# Side-chain swaps in a nanobody against Vibrio glucosamine-6-phosphate deaminase

The binder covers a mostly helical surface of Vibrio glucosamine-6-phosphate deaminase, where leucines, isoleucines and a tyrosine lie among polar and charged side chains. Every structure and binding outcome described here comes from computation, and none has been measured.

Target sequence, possibly a single domain: MTLSTDTQNHELLPLLGATLIASQKVNFLLYQLMQPICKAHSSSQVQHLASKTSDQFLQGTTAELKPILLLLEESHLPLTINELLDFIYKRNIVSQQFWHVTDAEIKGGEKIANPVAFLRNLLSEYEAWQVKLETTLS

Starting binder, a nanobody of 116 residues: QLQLVESGGGLVQAGGSMRLSCAASGSISDSLMGWHRQAPGKQRELVAAILDDFTYYDDSVKGRFTISRDNTKNTVYLQMNSLKVEDTAVYYCARLDLRGNGLWYWGQGTQVTVSS

Predicted structure:
Amino acid sequence: MTLSTDTQNHELLPLLGATLIASQKVNFLLYQLMQPICKAHSSSQVQHLASKTSDQFLQGTTAELKPILLLLEESHLPLTINELLDFIYKRNIVSQQFWHVTDAEIKGGEKIANPVAFLRNLLSEYEAWQVKLETTLS
Amino acid sequence: QLQLVESGGGLVQAGGSMRLSCAASGSISDSLMGWHRQAPGKQRELVAAILDDFTYYDDSVKGRFTISRDNTKNTVYLQMNSLKVEDTAVYYCARLDLRGNGLWYWGQGTQVTVSS
């Protein structure tokens, strides 16, 4: 770090990086959990999801995610619809919209007043997700 | 940029009913639309969601609340029946846009207060 303004970012930037990596791990574990269930499913619409890569699996249009939501509702997975939607929401904050929710004036949307606390809490949530998903996969 | 405007909130007695409306500035026909609520001191929670003919309800409201939409008016509704004091919250309409940014777009919220 070479600038005085960057000293105040020393905590935030590493924490953002760690949280981003953690979100990628949780996304991959969700994929590992759900992709075989999609592959074995009787519906061709759900089976098609098994051909997606891990980074595509929870991306795309809402219509492409509808089969995943229906699958989750019928499965015995330890994962609720609310939990999945919350994961997608916060992953997208960290990966795509962090500046918008912390600094920018935007109409309609949550603002995060304390980004460091948000990321610390989110990282803790992702650690709990990893344990839960790894236990389920084992 | 999509804008969402909630309306229909207010004060209601426990056991009563209320209908919330969410007017969208653009098409919602291919969107996952939802209602969230936030009570004082609590985190925002998903109450109900709708995508095409798929609906979801939180267990705390199942059987009492009904989400619906009118795609010709670009409007989402939340019919709330048998209201309880614990339903008191600010209610937010939201859209999940997974093409490119993936964020929920939130309205400004409408206050619902349930008195005993």
């Amino acid at each position: 770090m070479t600038l005085s303004t960057d000293t105040q970012n020393h905590e935030l930037l590493p924490l953002l990086g760690a949280t981003l990596i953690a979100s990628q791990k949780v996304n991959f574990l969700l994929y590992q959990l759900m992709q075989p269930i999609c592959k074995a499913h009787s519906s061709s619409q759900v089976q098609h999801l098994a051909s997606k890569t891990s980074d595509q699996f929870l991306q795309g249009t809402t219509a492409e995610l509808k089969p995943i939501l229906l699958l989750l509702e019928e499965s015995h997975l330890p994962l609720t619809i609310n939990e999945l939607l919350d994961f997608i929401y916060k992953r997208n904050i960290v990966s795509q919209q962090f500046w918008h929710v912390t600094d920018a004036e935007i109409k309609g949307g949550e603002k995060i007043a304390n980004p460091v606390a948000f990321l610390r809490n989110l990282l803790s949530e992702y650690e709990a997700w990893q344990v839960k998903l790894e236990t389920t996969l084992s | 940029q999509l804008q969402l405007v909630e309306s229909g909130g207010g004060l209601v007695q426990a056991g009563g009913s209320m209908r919330l409306s969410c007017a969208a500035s653009g098409s919602i026909s291919d969107s996952l639309m939802g209602w969230h609520r936030q009570a004082p001191g609590k985190q925002r929670e998903l109450v109900a969601a709708i995508l095409d003919d798929f609906t979801y309800y939180d267990d705390s409201v199942k059987g009492r609340f009904t989400i619906s939409r009118d795609n010709t008016k670009n409007t989402v509704y939340l019919q709330m029946n048998s209201l309880k004091v614990e339903d008191t919250a600010v209610y937010y309409c939201a859209r999940l846009d997974l093409r490119g940014n993936g964020l929920w777009y939130w309205g400004q919220g409408t206050q619902v207060t349930v008195s005993s």

Numbering runs sequentially along each chain and follows no antibody scheme. The nanobody meets the target with its three binding loops, CDR1 to CDR3, and part of its framework. Each design makes one swap in the current lead, which at first is the starting binder.

1. The binder's Leu96, in CDR3, only grazes target Thr62 and Leu85. Does Leu96→Ser make the binder stick better? No, predicted binding is far worse, and leucine stays. The serine design has no reliable placement on the target, so its contacts cannot be read. Leucine may support the shape of the loop in a way that a small polar residue cannot.

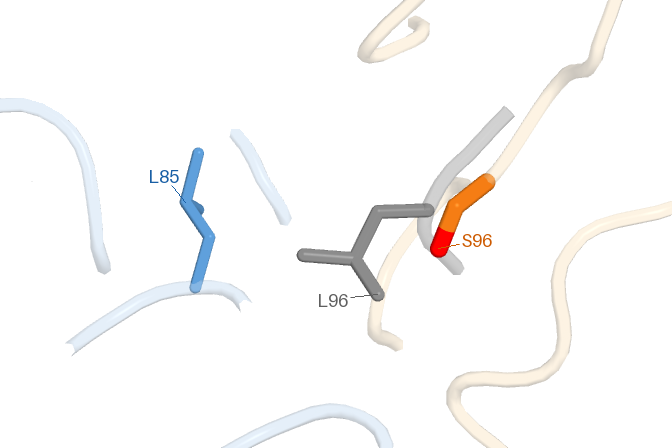
Leu96→Ser near target Leu85, with the old side chain in gray, the new one in orange and the target in blue. Only one of the repeated predictions is pictured each time, with dashes for its possible hydrogen bonds; some don't hold up in repeat predictions, and the text doesn't count them.

2. In the binder's CDR2, Thr55 lightly brushes target Glu73. Is Thr55→Val a good idea or a bad one? Neither, really: predicted binding holds steady, and the current lead stands. Valine, which has a methyl in place of the hydroxyl, makes no lasting target contact. The hydroxyl probably contributes little.

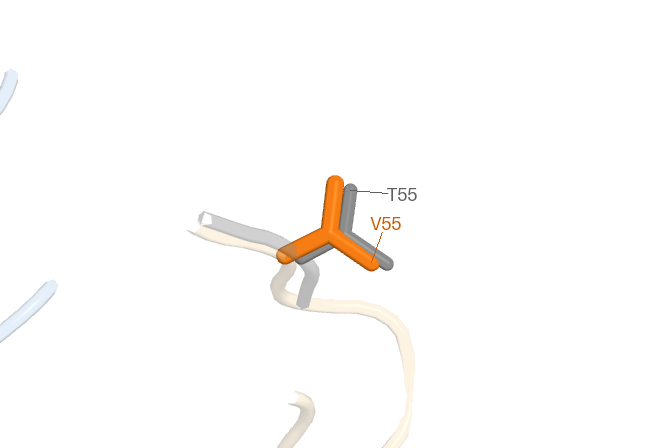
Thr55→Val, with no target residue near enough to be drawn.

3. Next door, the binder's Tyr56 rests against target Ile81. Does the Tyr56→Phe design bind more tightly than the current lead? No, modelled binding is essentially unchanged, so tyrosine remains. Phenylalanine rests on the same isoleucine, which suggests that this contact does not need the hydroxyl.

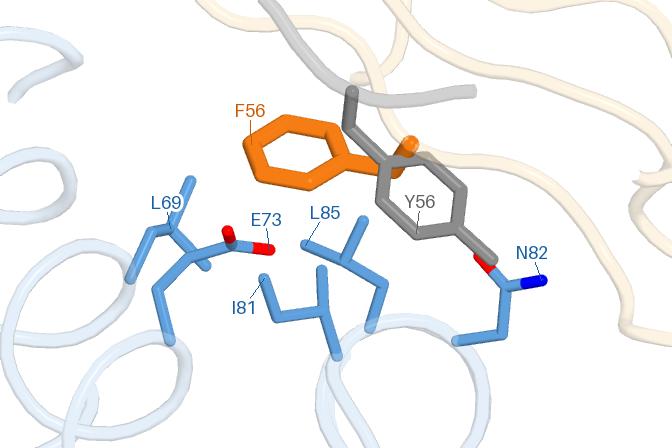
Tyr56→Phe among target Leu69, Glu73, Ile81, Asn82 and Leu85.

4. The binder's Leu98, in CDR3, lies against target Leu65. Would Leu98→Lys be a gain or a loss for binding? Neither one, by prediction, and the swap is set aside. Lysine finds no stable partner on the target, so the leucine contact it gives up seems to be worth little.

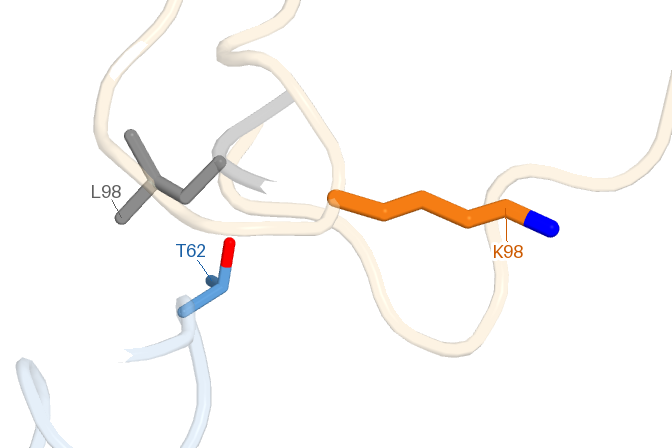
Leu98→Lys near target Thr62, with the old binder laid onto the new pose.

5. Further along CDR3, Asn101 makes only faint contact with target Asn92, Gln96 and Gln97. Would Asn101→Asp make the binder better? Probably, yes: predicted binding improves, and this design becomes the current lead. Aspartate settles against target Gln97 and forms a backbone hydrogen bond with it. The old and new side chains are nearly the same size, so the carboxylate may help by seating the loop better beside the target's amides, which can donate hydrogen bonds.

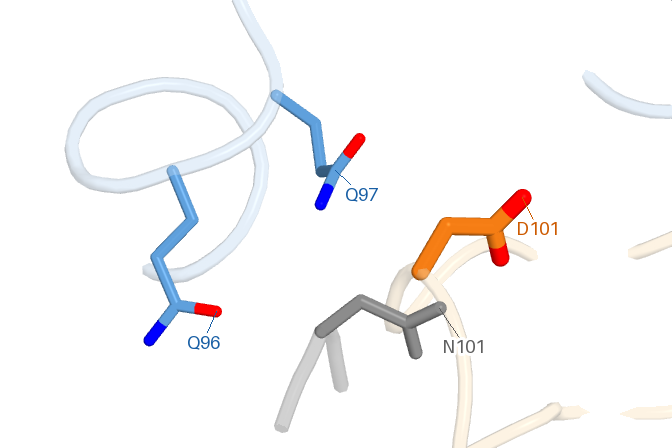
Asn101→Asp beside target Gln96 and Gln97.

6. The binder's Trp104, also in CDR3, leans on target Tyr89. In the computational model, does Trp104→Leu tighten or loosen the complex? It loosens it, and tryptophan is kept. Leucine still meets Tyr89 and adds a backbone hydrogen bond to target Gln97, but the binder shifts. Its Trp106 reaches target Glu110, while its Leu103 leaves target Tyr89 and Val101 and its Phe54 leaves target Lys66. The broad indole ring probably helps position the surrounding interface.

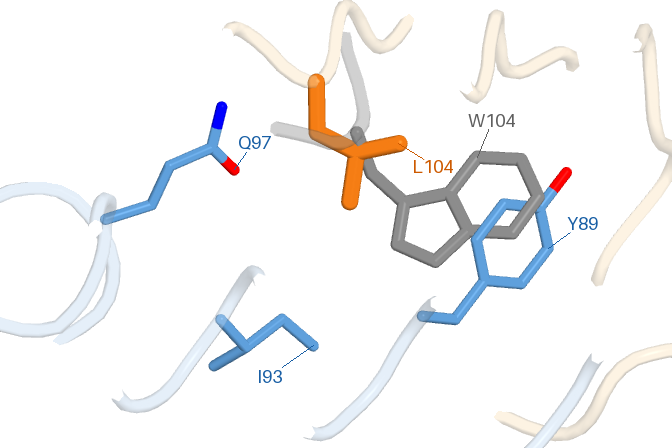
Trp104→Leu with target Tyr89, Ile93 and Gln97, the old binder overlaid on the new pose.

7. The binder's Asp101 lies against target Gln97 and shares a backbone hydrogen bond with it. Does Asp101→His help the binder stick? No, it makes predicted binding worse, so aspartate carries forward. Histidine holds no consistent target contact. Binder Trp106 gains contact with target Tyr89, but binder Leu32, Leu46 and Phe54 part from target Leu85, Asn82 and Lys66, respectively. A bulkier, mostly neutral ring seems less suited to this polar spot than a compact carboxylate.

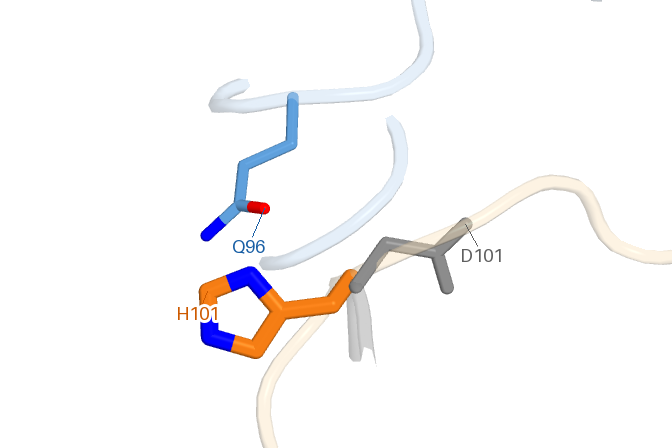
Asp101→His near target Gln96, with the old binder superimposed on the new pose.

8. Back in CDR2, Tyr56 sits on target Ile81. Is Tyr56→Ile a good or a bad idea for binding? A bad idea: computed affinity drops, and the swap is discarded. Isoleucine still touches Ile81, but binder Asp30 loses its backbone hydrogen bond to target Thr62. Binder Phe54 and Leu103 also lose touch with target Lys66 and Tyr89, respectively. Being hydrophobic is apparently not enough here, and a flat ring may seat the binder better than a branched chain does.

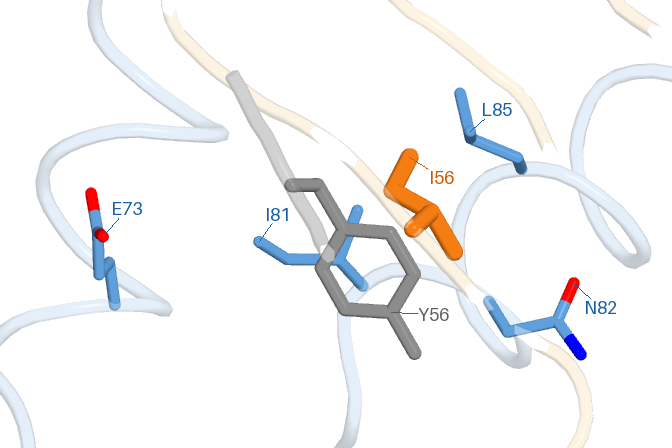
Tyr56→Ile among target Glu73, Ile81, Asn82 and Leu85.

9. In the current lead, Arg99 of CDR3 just skims target Thr61. Does the Arg99→Leu design bind more tightly? No, expected binding is about the same, and arginine stays. Leucine fits against Thr61, and binder Gly102 gains a backbone hydrogen bond to target Asn92. Meanwhile, binder Asp101 loses its bond to target Gln97, and binder Phe54 its contact with target Lys66. These changes may cancel out.

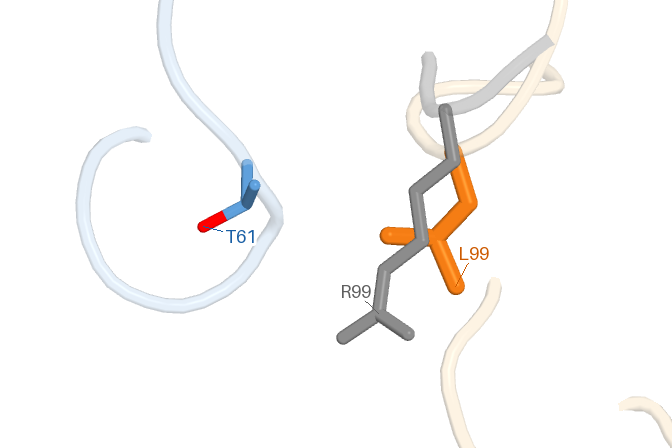
Arg99→Leu beside target Thr61.

10. The binder's Leu98 now touches target Thr62 as well as Leu65. Would Leu98→Met be a gain or a loss? Neither is predicted, so the current lead stands. Methionine keeps those partners and extends to target Thr61 and Ile88, while binder Tyr105 picks up target Lys107. The wider contact brings no clear benefit, perhaps because holding a flexible chain still has a cost.

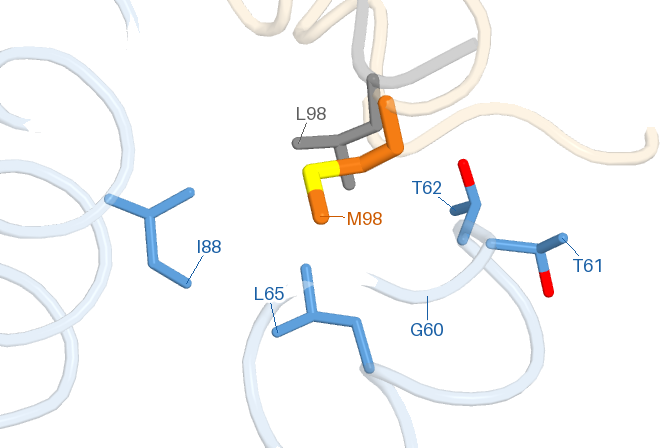
Leu98→Met among target Gly60, Thr61, Thr62, Leu65 and Ile88.

11. The binder's Tyr105, at the end of CDR3, lies across a target loop at Gly108 and Gly109. Would Tyr105→Glu make the binder better? Probably not; modelled binding looks unchanged, and tyrosine is retained. Glutamate makes no persistent contact, which suggests that the ring's hold on these glycines is dispensable.

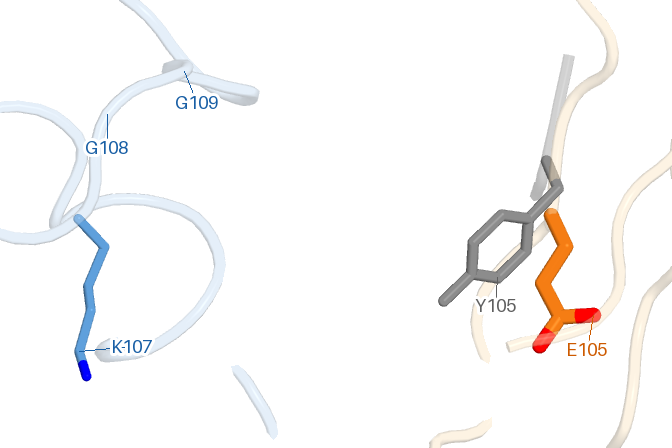
Tyr105→Glu beside target Lys107, Gly108 and Gly109.

12. The binder's Tyr56 still covers target Ile81. Does Tyr56→Glu tighten or loosen the modelled complex? It loosens it greatly, and tyrosine again stays. No trustworthy bound arrangement emerges, leaving no new contacts to inspect. The likely trouble is that the swap both removes the ring and puts a charge beside a nonpolar side chain, with the target's acidic Glu73 nearby.

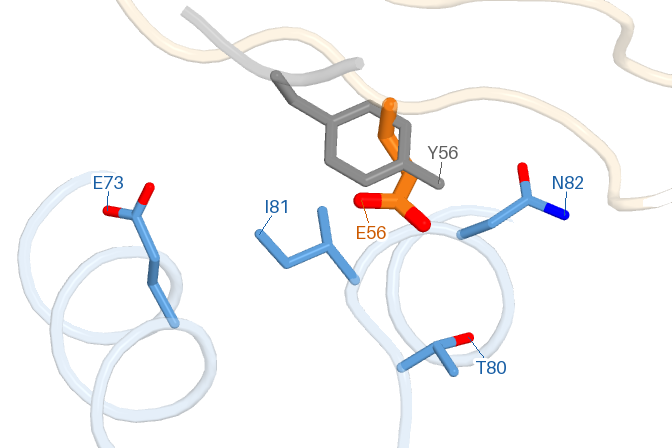
Tyr56→Glu with target Glu73, Thr80, Ile81 and Asn82.

13. At the same contact between binder Tyr56 and target Ile81, does Tyr56→Trp make the binder stick better? No, predicted binding stays roughly where it was, and the swap is not adopted. Tryptophan also rests on Ile81. Since phenylalanine and tryptophan match tyrosine while isoleucine and glutamate fall short, an aromatic ring appears to be what matters.

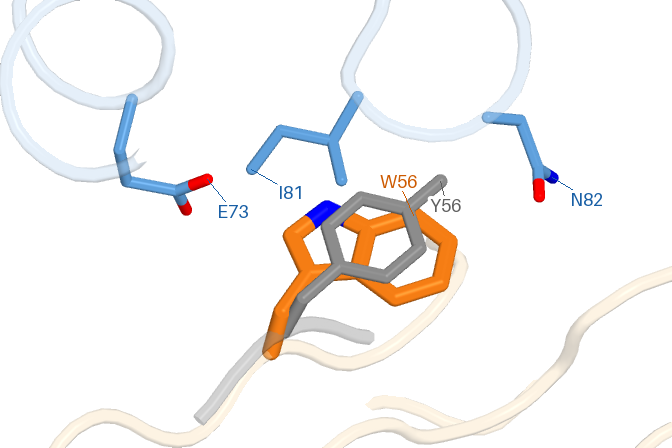
Tyr56→Trp near target Glu73, Ile81 and Asn82.

14. In the binder's CDR1, Leu32 presses on target Leu85. Is Leu32→Ile a good idea or a bad one? Neither: computed binding holds steady, and leucine remains. Isoleucine only brushes target Thr62, Leu65 and Leu85. However, binder Gly102 gains a backbone hydrogen bond to target Asn92, and binder Trp106 meets target Glu110, which may offset the looser local fit.

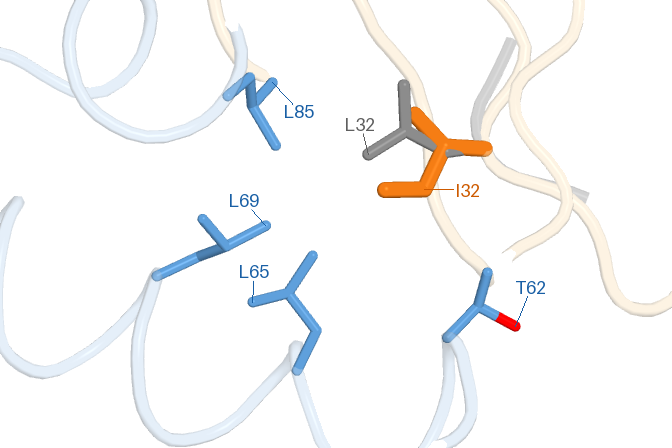
Leu32→Ile among target Thr62, Leu65, Leu69 and Leu85.

15. The binder's Leu98 sits against target Thr62 and Leu65. Does the Leu98→Tyr design bind more tightly than the current lead? Yes, it is predicted to bind far more tightly, and the swap is kept. Tyrosine touches target Leu65 and Ile88, lies along the target loop from Leu58 through Thr61, and hydrogen-bonds to the backbone of Gln59 there. Binder Asp101 moves its backbone hydrogen bond from target Gln97 to Asn92, and binder Trp106 gains target Glu110. A rigid ring with a polar tip probably anchors this site in a way that leucine, lysine and methionine do not.

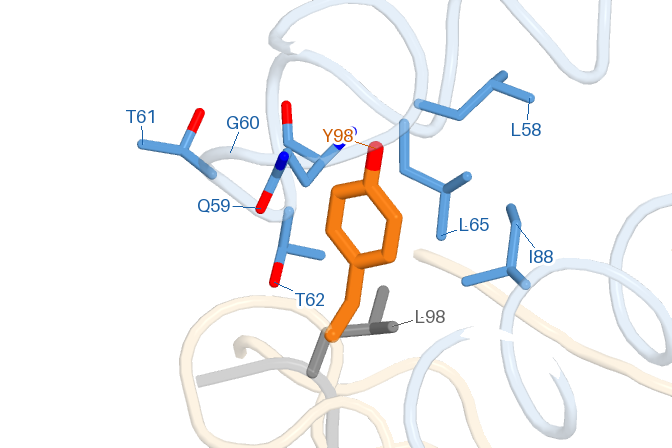
Leu98→Tyr with target Leu58, Gln59, Gly60, Thr61, Thr62, Leu65 and Ile88.

The best design overall carries Asn101→Asp and Leu98→Tyr. It is predicted to bind far better than the starting binder, although confidence in its modelled interface is moderate.

Final sequence: QLQLVESGGGLVQAGGSMRLSCAASGSISDSLMGWHRQAPGKQRELVAAILDDFTYYDDSVKGRFTISRDNTKNTVYLQMNSLKVEDTAVYYCARLDYRGDGLWYWGQGTQVTVSS

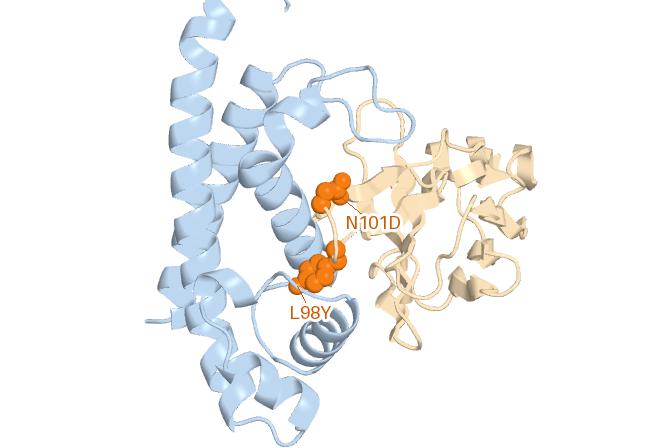
The whole final complex, with the target in pale blue, the binder in pale orange and the binder's Tyr98 and Asp101 side chains as orange spheres.

Against this target, the predictions favor a CDR3 with tyrosine at 98, spanning nonpolar helix residues and the neighboring loop's backbone. They also favor a compact aspartate at 101, beside target Asn92 and Gln97, and tryptophan at 104, on target Tyr89. CDR2 does best with an aromatic ring at 56, over target Ile81, and the binder's Leu96 is worth keeping despite its slight contact.

The modelled interface also includes salt bridges from binder Asp52 and Asp53 to target Lys66, and packing by binder Leu51, Phe54, Leu103 and Trp106, though no swap tests these positions. Binder positions 32, 55, 99 and 105 tolerate the swaps tried without benefiting from them. The predictions argue against serine at 96, histidine at 101, leucine at 104, and replacing the ring at 56 with isoleucine or, above all, glutamate.